# Nanobody design against LAMTOR4, change by change

The target was the Ragulator complex protein LAMTOR4 homolog from Dictyostelia.

Target sequence: MSAPDILKDFKGSLTIEQDGSISSASGILQESFYNNKEFASTIISMLHDVNKITSSNNQEFKRMTVSFSEQTFIVTAIGTKIYVVVQ

Starting nanobody (numbered sequentially, like the target): QVQLVESGGGLVQAGGSLRLSCAASGSISDALSVGWYRQAPGKQRELVAAIFLNRGPDYADSVKGRFTLSRDNAKNTVYLQMNSLKPEDTAVYYCNVWLRTNYWGQGTQVTVSS

Predicted starting complex, target first:
């Protein structure tokens, strides 16, 4: 498990469990817009679409990066847990 | 909607092997995750092995090197090869497939005698 490394030098973090629940939230991701099931469901839905690409190419997922003008979201997975961080 | 049926459990002596199978009633090729969990009496369900986002498989530390997770998408089947079994591996083993929702089997009992 490398979850602690992902928390260093970030504005916030979120851990999403396999059932879509949020087991950990820190920093700006503690805000109700992010720390809720709808946001978690959106992340899971995006990973479902990414999985169609990785499955058809027989490649493993490493991370997904979504960049906006002020924020960058990085999504990774370890075991069956999903980790979201904001830079 | 997918049904999952586990098989291959049973009673085995320590040091022995078992192969669990999980047959799915529909396609699992698009699953976000396929894997196995186990639950011993009086304990919480724990992850044994999973392939998540085509990564891994990832294994619980207690089974690394002894258990092997595999899948056959053409047969819609997930397997767990369990070697060098120990009494502490005694549990009900559950197949899990994460499509749009999580599907679980009914479980198969594995009992390892000393």
């Amino acid at each position: 498990m490398s979850a602690p490394d992902i928390l260093k030098d970030f504005k916030g973090s979120l851990t999403i469990e396999q059932d879509g629940s949020i087991s950990s939230a820190s920093g700006i991701l503690q805000e109700s817009f992010y720390n809720n099931k709808e946001f978690a469901s959106t992340i899971i839905s995006m990973l479902h679409d990414v999985n169609k690409i990785t499955s058809s190419n027989n490649q493993e997922f490493k991370r997904m990066t979504v960049s906006f003008s002020e924020q960058t979201f990085i999504v990774t997975a370890i075991g069956t847990k999903i980790y979201v961080v904001v830079q | 909607q997918v049904q999952l049926v586990e098989s291959g459990g049973g009673l085995v002596q320590a040091g022995g092997s078992l192969r669990l199978s999980c047959a799915a009633s529909g396609s699992i090729s698009d699953a976000l995750s396929v894997g196995w969990y186990r639950q011993a009496p009086g304990k919480q369900r724990e992850l044994v092995a999973a392939i998540f986002l085509n990564r891994g498989p990832d294994y619980a530390d207690s089974v690394k090197g002894r258990f092997t997770l595999s899948r056959d998408n053409a047969k819609n089947t997930v397997y767990l090869q369990m070697n060098s079994l120990k009494p502490e591996d005694t549990a009900v083993y559950y197949c899990n497939v994460w499509l749009r929702t999580n599907y679980w089997g009914q479980g198969t009992q594995v009992t390892v005698s000393s």

All structures and effects on binding described here were computed, not measured.

## W98Q+L99Q

In the binder's CDR3, W98 lay against target Q18 and I44, while the backbone of L99 hydrogen-bonded to target H48. With both changed to glutamine, predicted affinity held roughly steady, so the starting design remained the parent sequence.

The glutamines only grazed the target. New hydrogen bonds, from binder S33 to target Q18 and binder R100 to target S45, may have offset the losses.

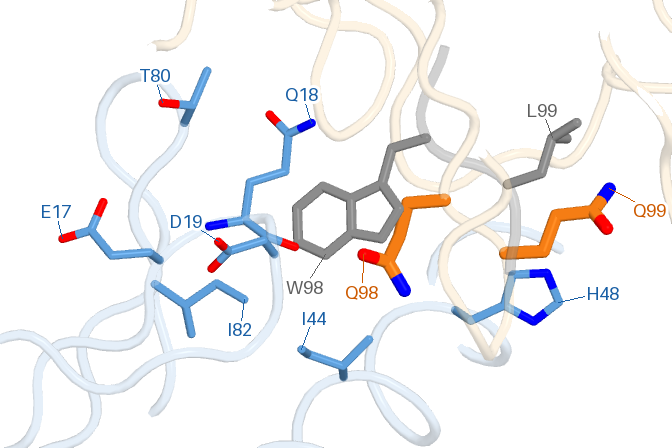
W98Q+L99Q near target Q18, I44 and H48, with old side chains gray, new ones orange and target residues blue. Throughout, dashed lines are the polar contacts of just the one model drawn; a bond that most other predictions lack is treated as absent in the text.

## F52L+W98L

F52 in CDR2 rested on target A77, G79, T80 and I82, and W98 on target Q18 and I44. The double leucine variant was predicted to bind more strongly, and it became the parent sequence.

L52 settled against target T80, K81 and I82, while L98 kept I44, which binder L32 now reached too. Smaller hydrophobic side chains may have allowed a closer fit, though neither change could be credited alone.

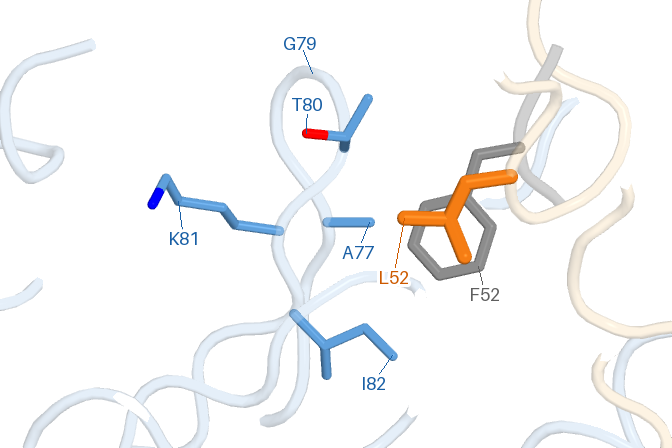
F52L beside target A77, T80, K81 and I82.

## V34F+L52I

V34 in CDR1 had no consistent target contact, whereas L52 covered target T80, K81 and I82. Owing to these changes, the modelled complex weakened, and both were dropped.

F34 merely brushed target Q18, and I52 lost K81. Isoleucine branches closer to the backbone than leucine and may have fitted less well, or the phenylalanine may have crowded its neighbors.

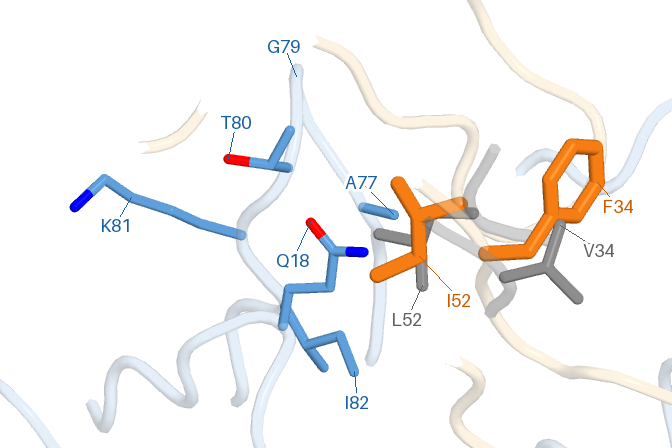
V34F+L52I near target Q18, T80, K81 and I82.

## D30V+R100N

D30 in CDR1 touched target H48 and K52. R100 in CDR3 lay on target H48, hydrogen-bonded to S45 and formed a salt bridge with D49. Given these changes, the variant was expected to fall short of the parent sequence, which was kept.

V30 still touched target K52 and made a backbone hydrogen bond to N51, but N100 retained only H48. Asparagine is short and neutral, so the lost salt bridge was a plausible cost, as was removing an acid beside target K52.

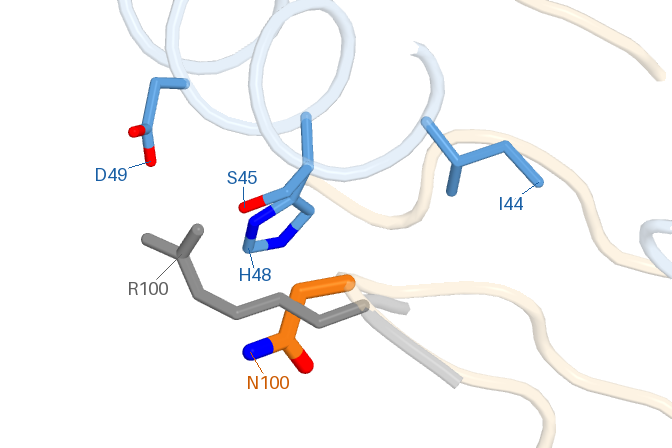
R100N beside target S45, H48 and D49.

## L99Y+R100P

Binder L99 and R100 both leaned on target H48, with the arginine also bonding to S45 and D49. In the prediction, this variant engaged the target less strongly than the parent sequence and was set aside.

Y99 stayed on target H48, and P100 touched I44 and H48. Those contacts apparently could not replace arginine's polar bonds, although proline may also have strained the loop.

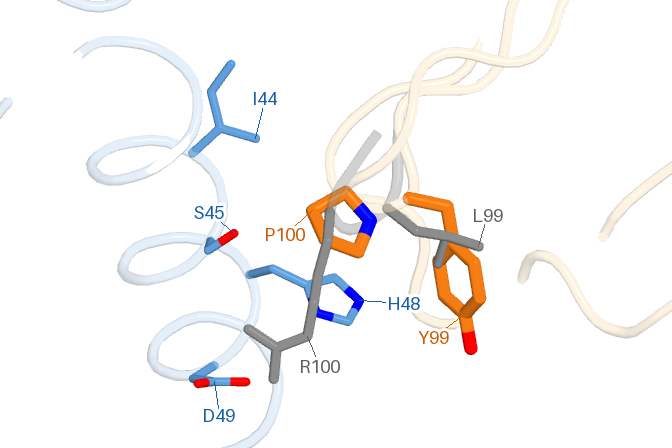
L99Y+R100P beside target I44, S45, H48 and D49.

## L32R+N54L

L32 in CDR1 sat against target I44 and L47, and N54 in CDR2 hydrogen-bonded to target N51. With this pair of changes, predicted affinity fell sharply, so neither was kept.

No reliable bound arrangement emerged, leaving no new contacts to inspect. Pushing a charge onto a hydrophobic patch was a likely problem, and leucine could not supply asparagine's side-chain hydrogen bond.

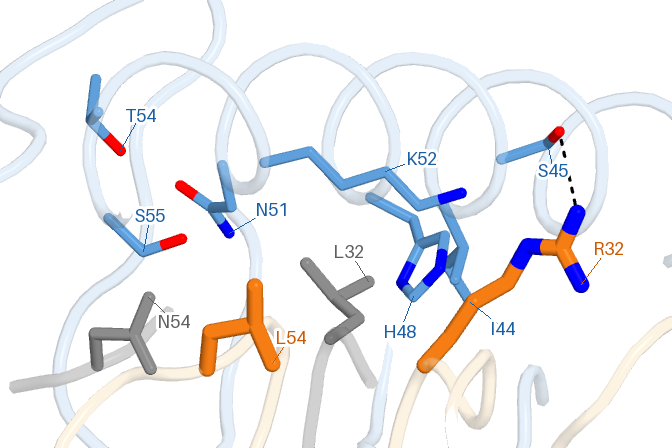
L32R+N54L near target I44, H48, N51 and S55.

## L53P+R55Y

In CDR2, L53 touched target N51 and F61. R55 formed a salt bridge with target E60 and hydrogen-bonded to the backbones of F61 and A77. The variant was predicted to bind far less strongly and was discarded.

Its position on the target was uncertain. Tyrosine lacks arginine's charge and multiple hydrogen-bond donors, while proline restricts the backbone, so either could have unseated the loop.

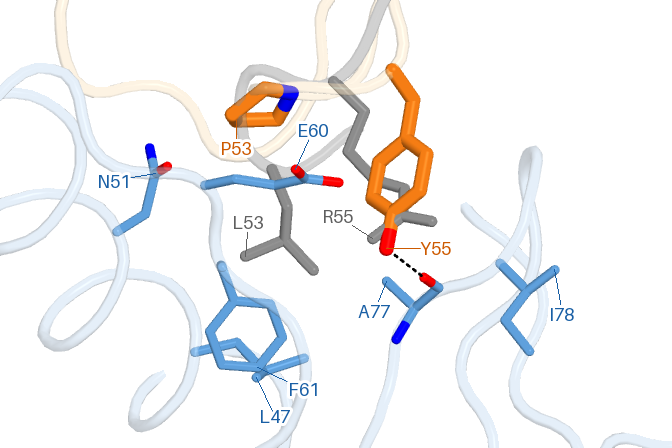
L53P+R55Y near target N51, E60, F61 and A77.

## L52Q+D58S

Binder L52 lay on target T80, K81 and I82, with CDR2 neighbor D58 against target G79 and T80. The computed complex weakened with these changes, and the parent sequence stayed.

Q52 hydrogen-bonded to the backbone of target T80 but lost K81 and I82, while S58 hardly reached G79 and T80. One polar bond seemed poor compensation for the lost packing.

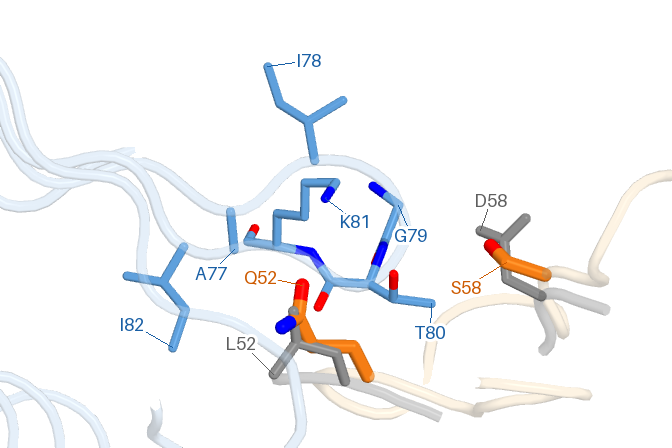
L52Q+D58S beside target G79, T80, K81 and I82.

## L98Q+N102Q

In CDR3, L98 touched target I44, and N102 lay against target D19, hydrogen-bonding to its backbone. The variant was expected to roughly equal the parent sequence and was not adopted.

Both glutamines preserved those contacts, although binder L52 slipped off target K81 and I82. Position 98 evidently did not have to be strictly hydrophobic to cover I44.

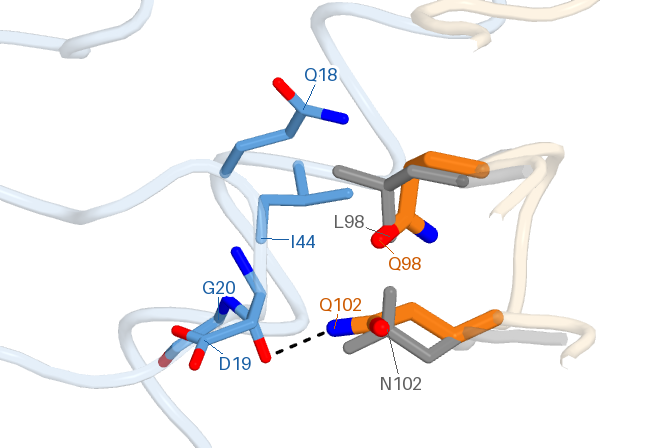
L98Q+N102Q beside target D19 and I44.

## L53S+L98S

Binder L53 rested on target N51 and F61, and L98 on target I44. The double serine variant engaged the target far less strongly in the prediction and was rejected.

S53 hydrogen-bonded to target N51 and S98 to the backbone of target Q18, but the packing on F61 and I44 disappeared. Serine was probably too small to cover these hydrophobic residues.

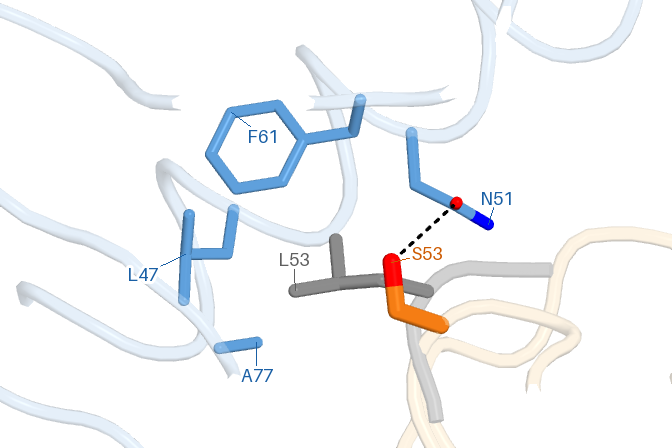
L53S beside target L47, N51 and F61.

## R55Y+L98Y

Binder R55 bonded to target E60 and the backbones of F61 and A77, while L98 met target I44. With tyrosine at both positions, predicted affinity dropped steeply, and the parent sequence was retained.

The complex could not be modelled with confidence. R55Y had now appeared in two such variants, and position 98 had accommodated tryptophan at the start, so losing arginine was the likelier cause, though it was never tested alone.

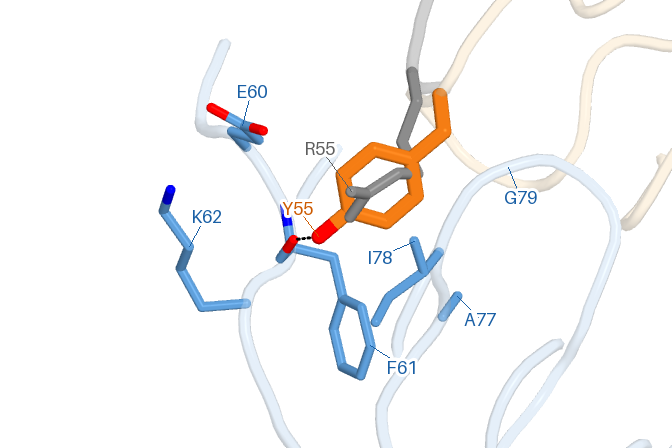
R55Y near target E60, F61 and A77.

## A50Y+N54Y

In CDR2, A50 touched target Q18, and N54 hydrogen-bonded to target N51. This variant was expected to bind much more weakly, so it went no further.

There was no dependable binding geometry to examine. Two large rings may simply have lacked room, and this second replacement of N54 also fitted a preference for a small polar residue there.

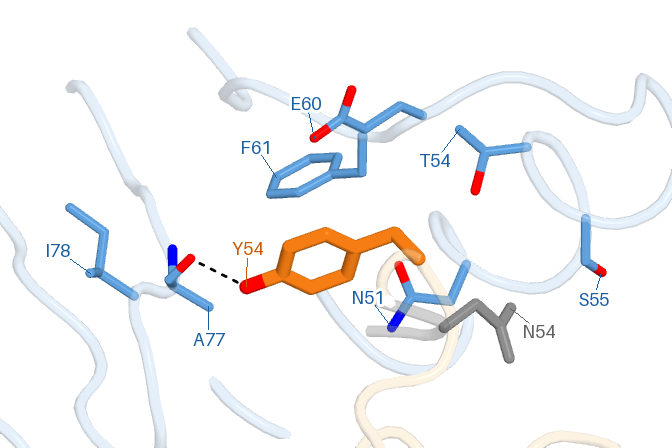
N54Y near target N51, T54 and S55.

## D58E+N102S

Binder D58 lay against target G79 and T80, while N102 touched target D19 and hydrogen-bonded to its backbone. Owing to these changes, the modelled complex strengthened greatly, and the variant became the parent sequence.

E58 kept the same partners, and S102 kept the hydrogen bond with less bulk. Binder L32 gained contact with target N51, N96 with D19, and L98 with G20, while binder L99 left target H48. CDR3 may have seated more closely, but the contacts did not fully explain so large a gain or show which change drove it.

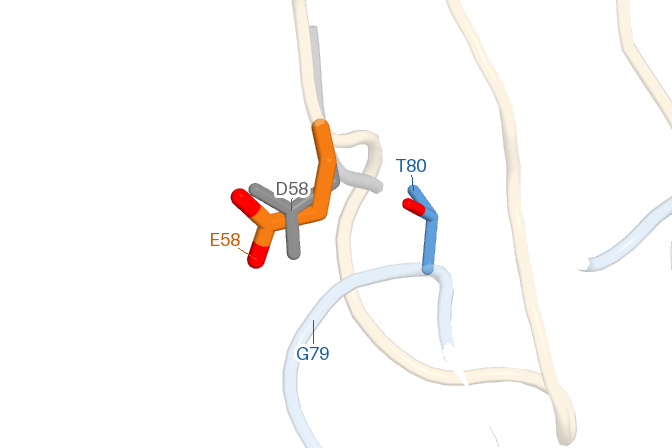
D58E beside target G79 and T80.

## R100G+S102R

Binder R100 engaged target S45, H48 and D49, though it also sat near the like charge of target K52. S102 hydrogen-bonded to the backbone of target D19. The variant was expected to fall far short of the parent sequence and was dropped.

No trustworthy placement was found. Glycine removed the side chain that reached D49 and probably loosened the loop, while arginine at 102 may have been too bulky despite the nearby acid.

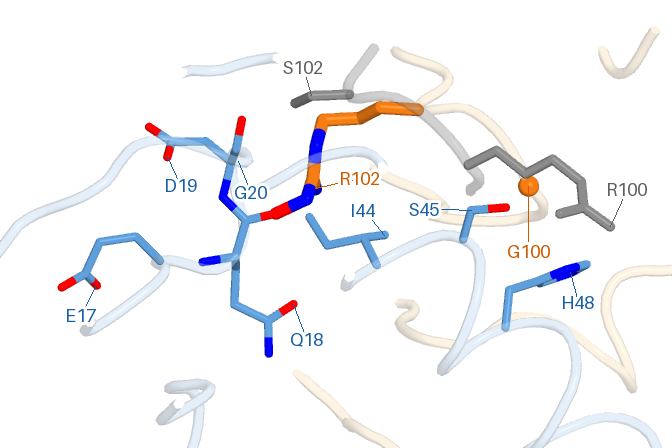
R100G+S102R near target D19, S45 and H48.

## L53I+N96K

L53 in CDR2 touched target N51 and F61, and N96 in CDR3 touched target D19. The variant was predicted to engage the target less strongly, leaving the parent sequence unchanged.

I53 kept target F61 but traded N51 for L47 and A77. K96 hydrogen-bonded to target Q18 instead of pairing with D19, and binder S33 and Y37 lost their contacts with Q18. The long lysine may have displaced them.

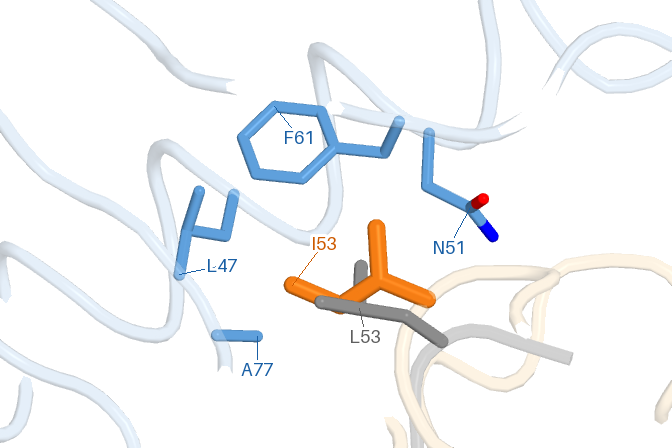
L53I beside target L47, N51, F61 and A77.

## D30S+A31M

In CDR1, D30 now formed a salt bridge with target K52 and a backbone hydrogen bond to H48, while A31 only skimmed target N51. With these changes, predicted affinity fell, and neither was carried forward.

S30 kept the backbone bond but lost target K52, and M31 still scarcely reached N51. The missing charge pair was the simplest explanation.

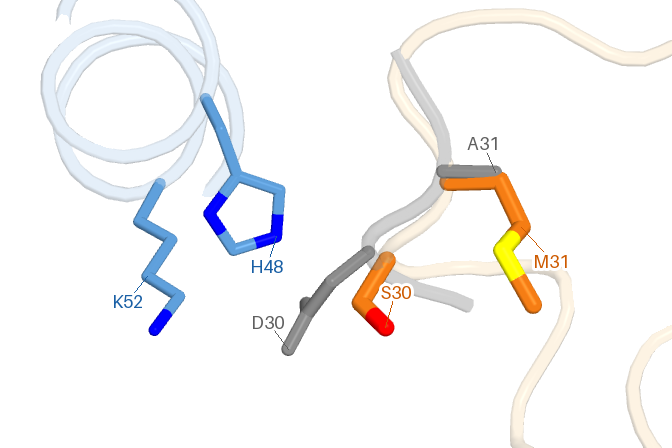
D30S+A31M near target H48 and K52.

## What this target wants from a binder

The best design carried F52L+D58E+W98L+N102S and was predicted to bind far more strongly than the start, with a confidently modelled interface.

Final sequence: QVQLVESGGGLVQAGGSLRLSCAASGSISDALSVGWYRQAPGKQRELVAAILLNRGPEYADSVKGRFTLSRDNAKNTVYLQMNSLKPEDTAVYYCNVLLRTSYWGQGTQVTVSS

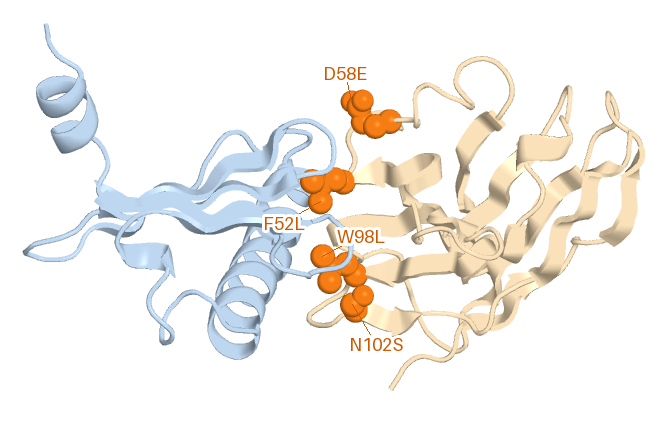
The final complex, with the target pale blue, the binder pale orange and the changed side chains as orange spheres.

Changes came in pairs, so individual preferences remain inferences. The predictions favored medium-sized hydrophobic side chains: binder L32 on target L47, L52 on T80, K81 and I82, L53 on F61, and L98 on I44, where glutamine was also tolerated.

They also favored three charge pairs: binder D30 with target K52, R55 with target E60, and R100 with target D49. Both arginines added hydrogen bonds, and every variant that removed one of these three binder residues fared worse.

Around target Q18 and D19, the favored arrangement was compact A50, N96 and S102, with binder S33 and framework Y37 hydrogen-bonding to Q18. A small polar residue suited binder position 54, which ended up bonding to target S55, and glutamate at 58 covered target G79 and T80.

The predictions argued against bulky additions at binder positions 50, 54 and 102, a charge at 32, proline at 53 or 100, and trading hydrophobic packing for an isolated hydrogen bond.